Target, a bacterial alanine racemase sequence: MAYITLDKQKLKNNFEVLNDFFDKQGIHWSIVTKILCGNKKYLEVLLDLGVTNCSDSRTSNLKIIKSINPNARTLYIKPPAKGVIEEVVQYADVSLNSDITTIKMLSEEAKKQQKIHQVIIMIDLGELREGL

Starting design, a 94-residue minibinder: MKELVEKLSIEPAVEKEDGGSTFTYAFAFFLNSKEQVKKIIKWMEELAEDSLELLKERGKDYEVDMEVEVGKALDGTYAALIEIIFTKKDSSSQ

The site mixed exposed strand edges with hydrophobic patches. The binder made backbone hydrogen bonds to the target's T5 and D7, H28 and S30, and I121 and I123. Its side chains covered a target helix at V17, L18, F21 and F22, and its E83 formed a salt bridge with target K34.

All structures and outcomes here were computed, and none was measured in an assay. Edits always refer to the binder, and each mutant was built from and compared with the template, the best design up to that point.

## Mutant 1: K7A, L8I, F30L

K7 and L8 lay along the target helix around V17, while F30, on the binder's first strand, covered target H28, W29, S30 and L75. Predicted binding was about the same. I8 lost target L18 and L30 kept only its backbone bond to target H28, suggesting that the aromatic ring was dispensable.

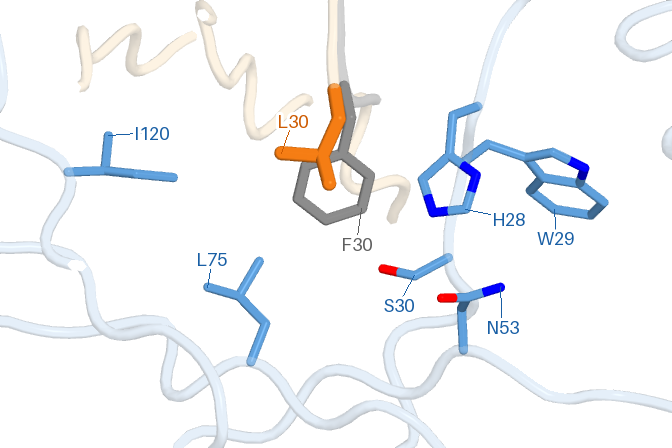
F30L near target H28, W29, S30 and L75, with the old side chain gray, the new one orange and target residues blue. Throughout, dashed lines are the polar contacts of just the one model drawn; some don't hold up in repeat predictions, and the text doesn't count them.

## Mutant 2: A26S

A26, also on the first strand, rested against target V32. The calculation had no real preference. Serine, only a hydroxyl larger, kept that contact.

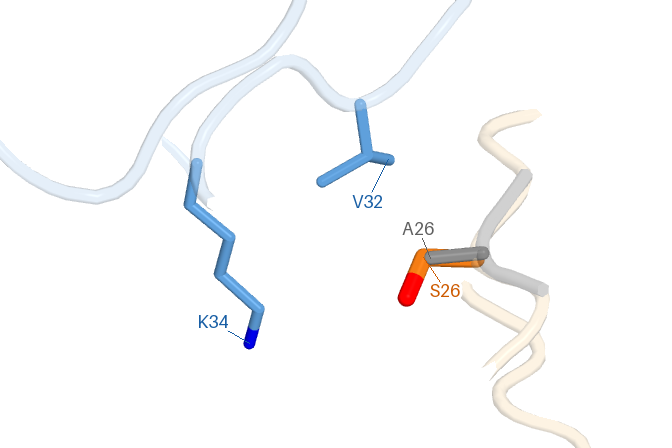
A26S beside target V32 and K34.

## Mutant 3: I40R, G71N, A79P

I40 on the second helix touched target I27, G71 on the second strand grazed target residues 120–123, and A79 on the third met target I120. The mutant was strongly disfavored by the calculation, which found no reliable binding arrangement. Any edit could have been responsible: arginine brought charge to a hydrophobic contact, asparagine added bulk, and proline removed a strand's backbone NH.

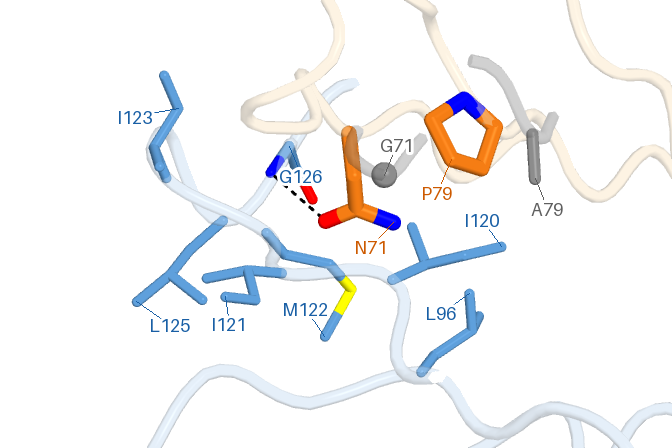
G71N and A79P near target I120, I121, M122 and I123.

## Mutant 4: M1I, A26L, F27S, G71Q

M1 touched target F21, A26 met V32, F27 lay on the target's L18 and W29, and G71 skirted its 120–123 stretch. This was a poorer predicted binder, and its placement was too uncertain to read contacts from. Lost aromatic packing at 27 or crowding at 26 or 71 were all plausible causes.

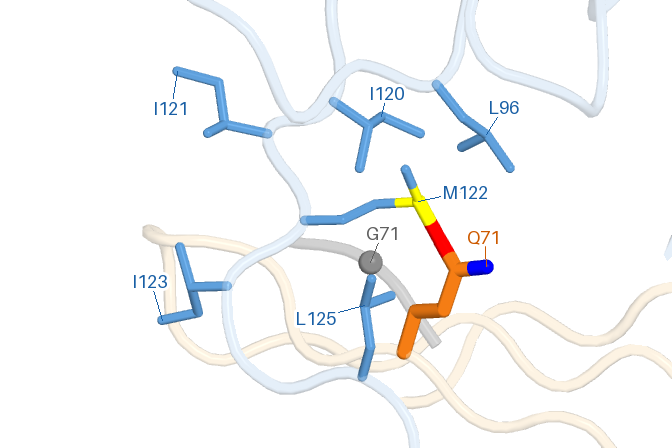
G71Q near target I121, M122 and I123.

## Mutant 5: A26S, E45M, V70T, L74F

A26 met target V32, and V70 sat against target I123 and L125. E45 had no steady partner, and L74 only brushed the target. The model's verdict hardly moved. M45 reached target L132 and F74 reached I121, while T70 kept its backbone bond to target I123 but lost the packing there. Gains and losses may have canceled.

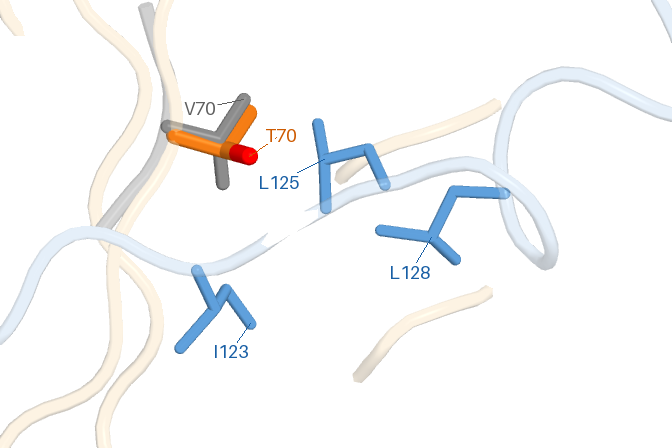
V70T beside target I123 and L125.

## Mutant 6: K72E

K72, on the second strand, paired through its backbone with target I121. Reversing its charge left predicted binding essentially unchanged. Glutamate made the same bond, which needs no particular side chain.

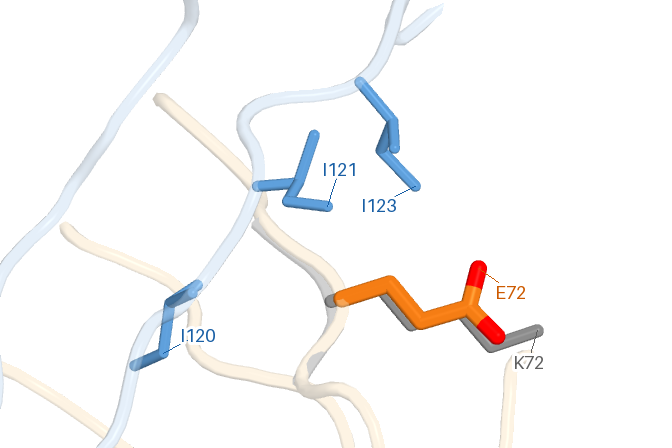
K72E beside target I120, I121 and I123.

## Mutant 7: L4Y, E15Y, A28T

L4 touched target F21, and the backbones of E15 and A28 bonded to target T5 and S30, respectively. The mutant was about as likely to bind as the template, by the model. Y4 gained a hydrogen bond to target D20, and T28 one to target S55. Such bonds may barely repay the cost of displacing water.

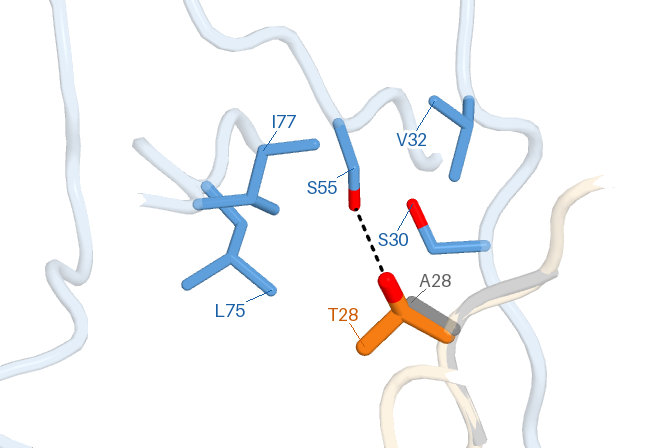
A28T near target S30, S55 and L75.

## Mutant 8: L31F, V37I, K38L

L31 grazed target I27, while V37 and K38 on the second helix grazed target L128. The calculation scored a draw. F31 settled against target I27 and L38 against R129, but I37 found no lasting partner. Extra hydrophobic contact at these margins apparently added little.

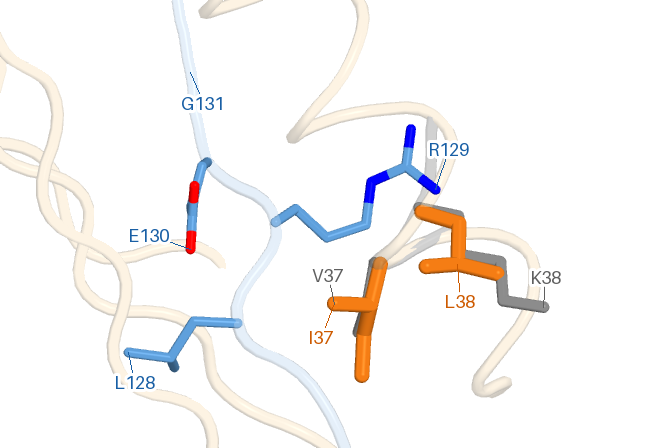
V37I and K38L near target L128 and R129.

## Mutant 9: E17W, V37F, K38T, I41H

E17, in a loop, brushed target A2 and Y3, and the three helix residues brushed target L128. No clear difference in predicted binding emerged. W17 gained a backbone bond and packing with target Y3, F37 covered target L125 and L128, and H41 hydrogen-bonded to target R129. The contacts did not explain the lack of benefit.

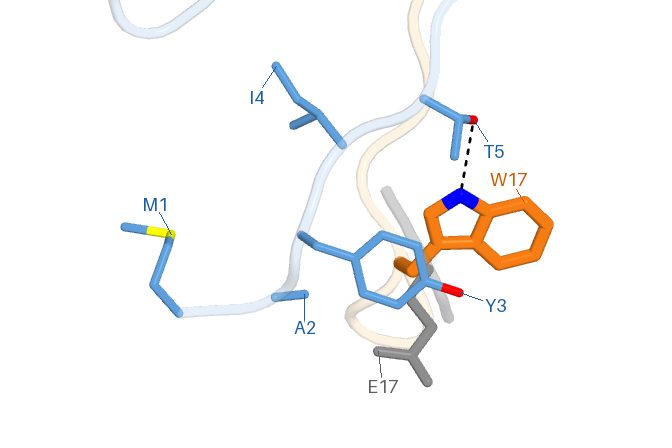
E17W beside target A2 and Y3.

## Mutant 10: E6R, K16F, F30L

E6 had no regular partner, K16 lightly touched target Y3 and I4, and F30 covered the target's H28–S30 stretch and L75. Predicted binding stayed level, so the starting design remained the template. R6 stayed unengaged, F16 met target I4 and I35, and L30 again kept just its backbone bond, probably the part that mattered.

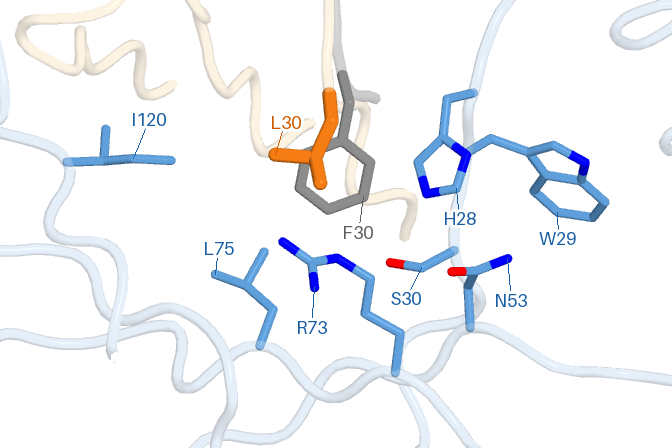
F30L near target H28, W29, S30 and L75.

## Mutant 11: L8I, A13I, A28I, K72E

L8 touched the target's N14, V17 and L18. The backbones of A13, A28 and K72 bonded to target D7, S30 and I121, respectively, and A13 also touched target K10 and L11. The mutant was favored by the calculation and became the template, carrying all four edits forward.

The backbone bonds survived. I13 extended to target N14, I28 leaned on target S30 and L75, and I8 lost target L18. Isoleucine suits extended backbones and may have filled spare room, but no single edit could be credited.

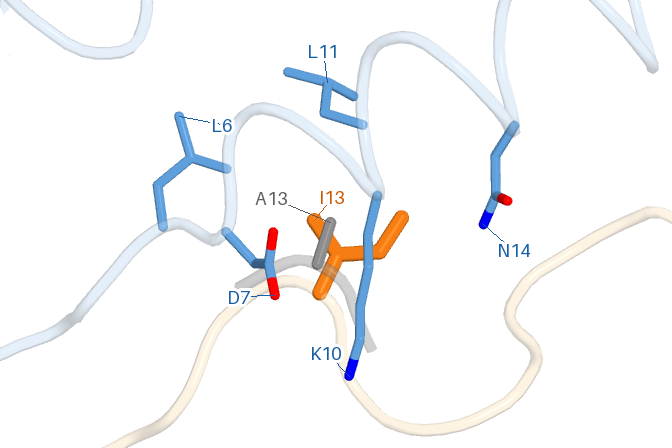
A13I near target D7, K10, L11 and N14.

## Mutant 12: Y25K, I28A, F30L

Y25 had no steady target contact, while I28 and F30 both touched target S30 and L75. This was a better predicted binder and took over as the template, with K25, A28 and L30.

K25 stayed off the target, and positions 28 and 30 shed their packing while retaining their backbone bonds. Elsewhere, I8 regained target L18 and L31 met target I27. Smaller side chains might have let the strand settle, though the contacts offered no clear explanation.

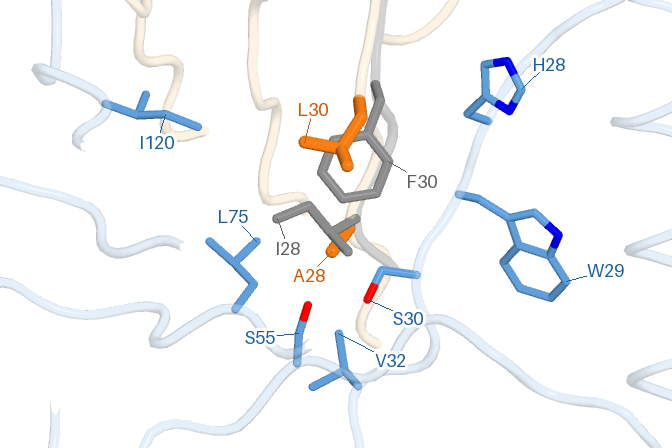
I28A and F30L near target H28, S30 and L75.

## Mutant 13: G71Q

G71 made only glancing contact with target residues 120–123. With this one edit, the design was far less likely to bind, by the model. Q71 pressed on target M122, and binder E69 lost its contact with that residue. Glycine probably left room for the strands to pair closely, which would also fit mutants 3 and 4.

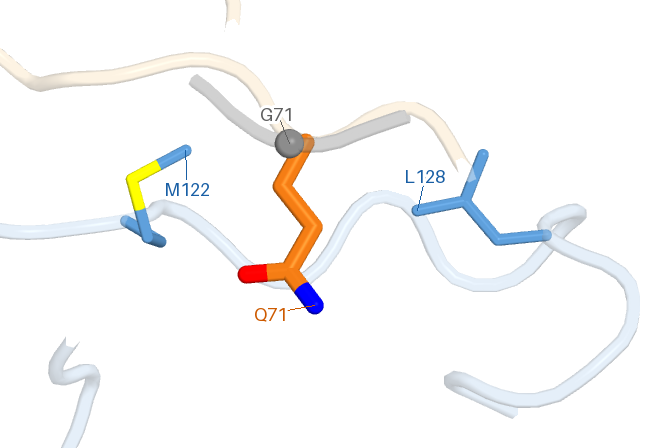
G71Q near target M122 and L128, with the old binder laid onto the new pose.

## Mutant 14: I13A, W43E, E72K

I13 touched target K10 and L11, W43 on the second helix covered target F21 and Q25, and E72 paired with target I121. The calculation rated the mutant alongside the template. A13 and K72 preserved the contacts at their positions, while E43 still touched target F21 and hydrogen-bonded to Q25. None of the replaced side chains seemed indispensable.

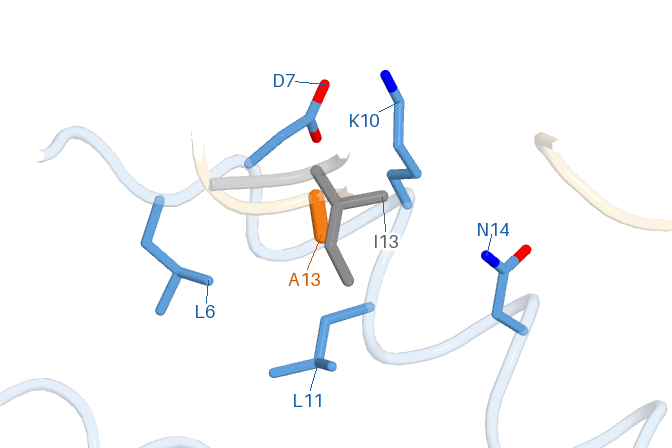
I13A near target D7, K10 and L11.

## Mutant 15: E17W, M66L, E72D

In this template, E17 already had a backbone bond and packing with target Y3. M66 grazed target R129, and E72 paired with target I121. The calculation disfavored the mutant. W17 and D72 kept the same contacts and L66 had no steady one, leaving the decline unexplained. Aspartate's weak preference for strands was one possibility.

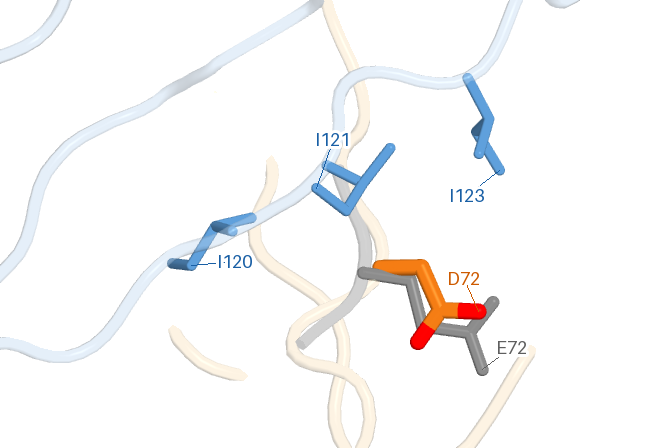
E72D beside target I120, I121 and I123.

## Mutant 16: V14R, A28N, I40W, E69M

V14, in a loop, touched target I4 and I35. A28 paired with target S30, I40 met target I27, and E69 met target M122. The result was a much poorer predicted binder.

Yet contacts grew: R14 reached the target's L36 and Y42 and bonded to its I35 backbone, N28 hydrogen-bonded to target S30 and S55, and W40 spread over target F21, F22, Q25 and I27. M69 stayed on target M122. Burying arginine's charge or accommodating tryptophan may have cost more than these contacts returned.

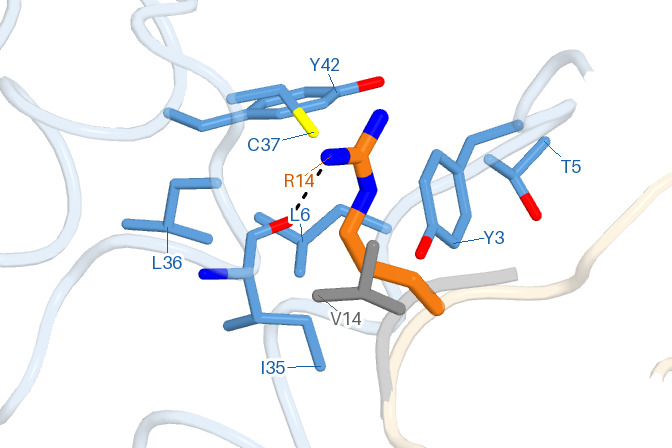
V14R near target I35, L36 and Y42.

## Mutant 17: A26S

A26 still rested against target V32. This time the substitution was favored by the calculation, and it was kept. Serine touched the same residue without a new hydrogen bond to the target, so the contacts did not explain the gain. Since the edit had been neutral in the starting design, its value apparently depended on the intervening changes.

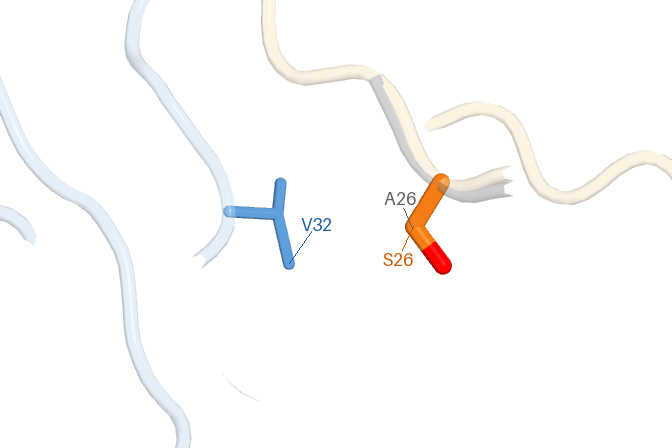
A26S beside target V32.

## What the predictions favor

Mutant 17 was the best design, carrying L8I, A13I, Y25K, A26S, F30L and K72E. It was a far better predicted binder than the start, with a confidently modelled interface.

Final sequence: MKELVEKISIEPIVEKEDGGSTFTKSFAFLLNSKEQVKKIIKWMEELAEDSLELLKERGKDYEVDMEVEVGEALDGTYAALIEIIFTKKDSSSQ

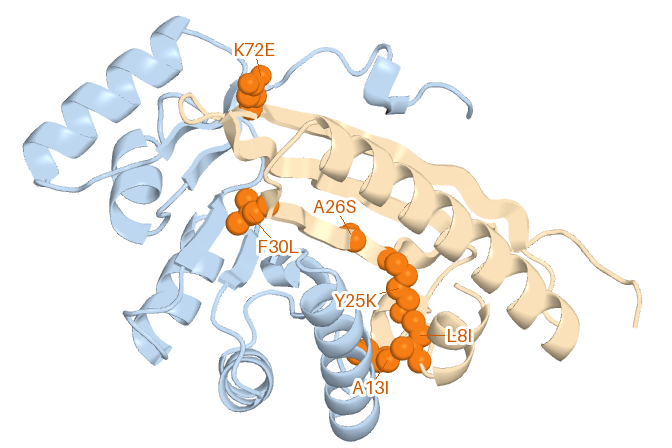
The final complex, with the target pale blue, the binder pale orange and side chains that differ from the start shown as orange spheres.

The predictions favor a binder that pairs with this target's exposed backbone: binder positions 13 and 15 with target D7 and T5, 28 and 30 with S30 and H28, and 70 and 72 with I123 and I121. Modest side chains suffice on the first strand, with serine at 26, alanine at 28 and leucine at 30. Position 13 accepts alanine or isoleucine, and 72 accepts lysine or glutamate.

Around those bonds, the favored designs keep hydrophobic cover: binder L4 and I8 on the target helix, V14 on target I35, F27 and F29 around target W29, I40 on target I27, and M44 on target F22. They also retain binder E83 opposite target K34, though that pair was never tested.

The clearest warning from the model is to keep glycine at 71. Arginine at 14, arginine or tryptophan at 40, serine at 27, aspartate at 72 and proline at 79 also deserve caution, although each was tried only alongside other edits. Adding contacts was not, by itself, a dependable route to better predicted binding.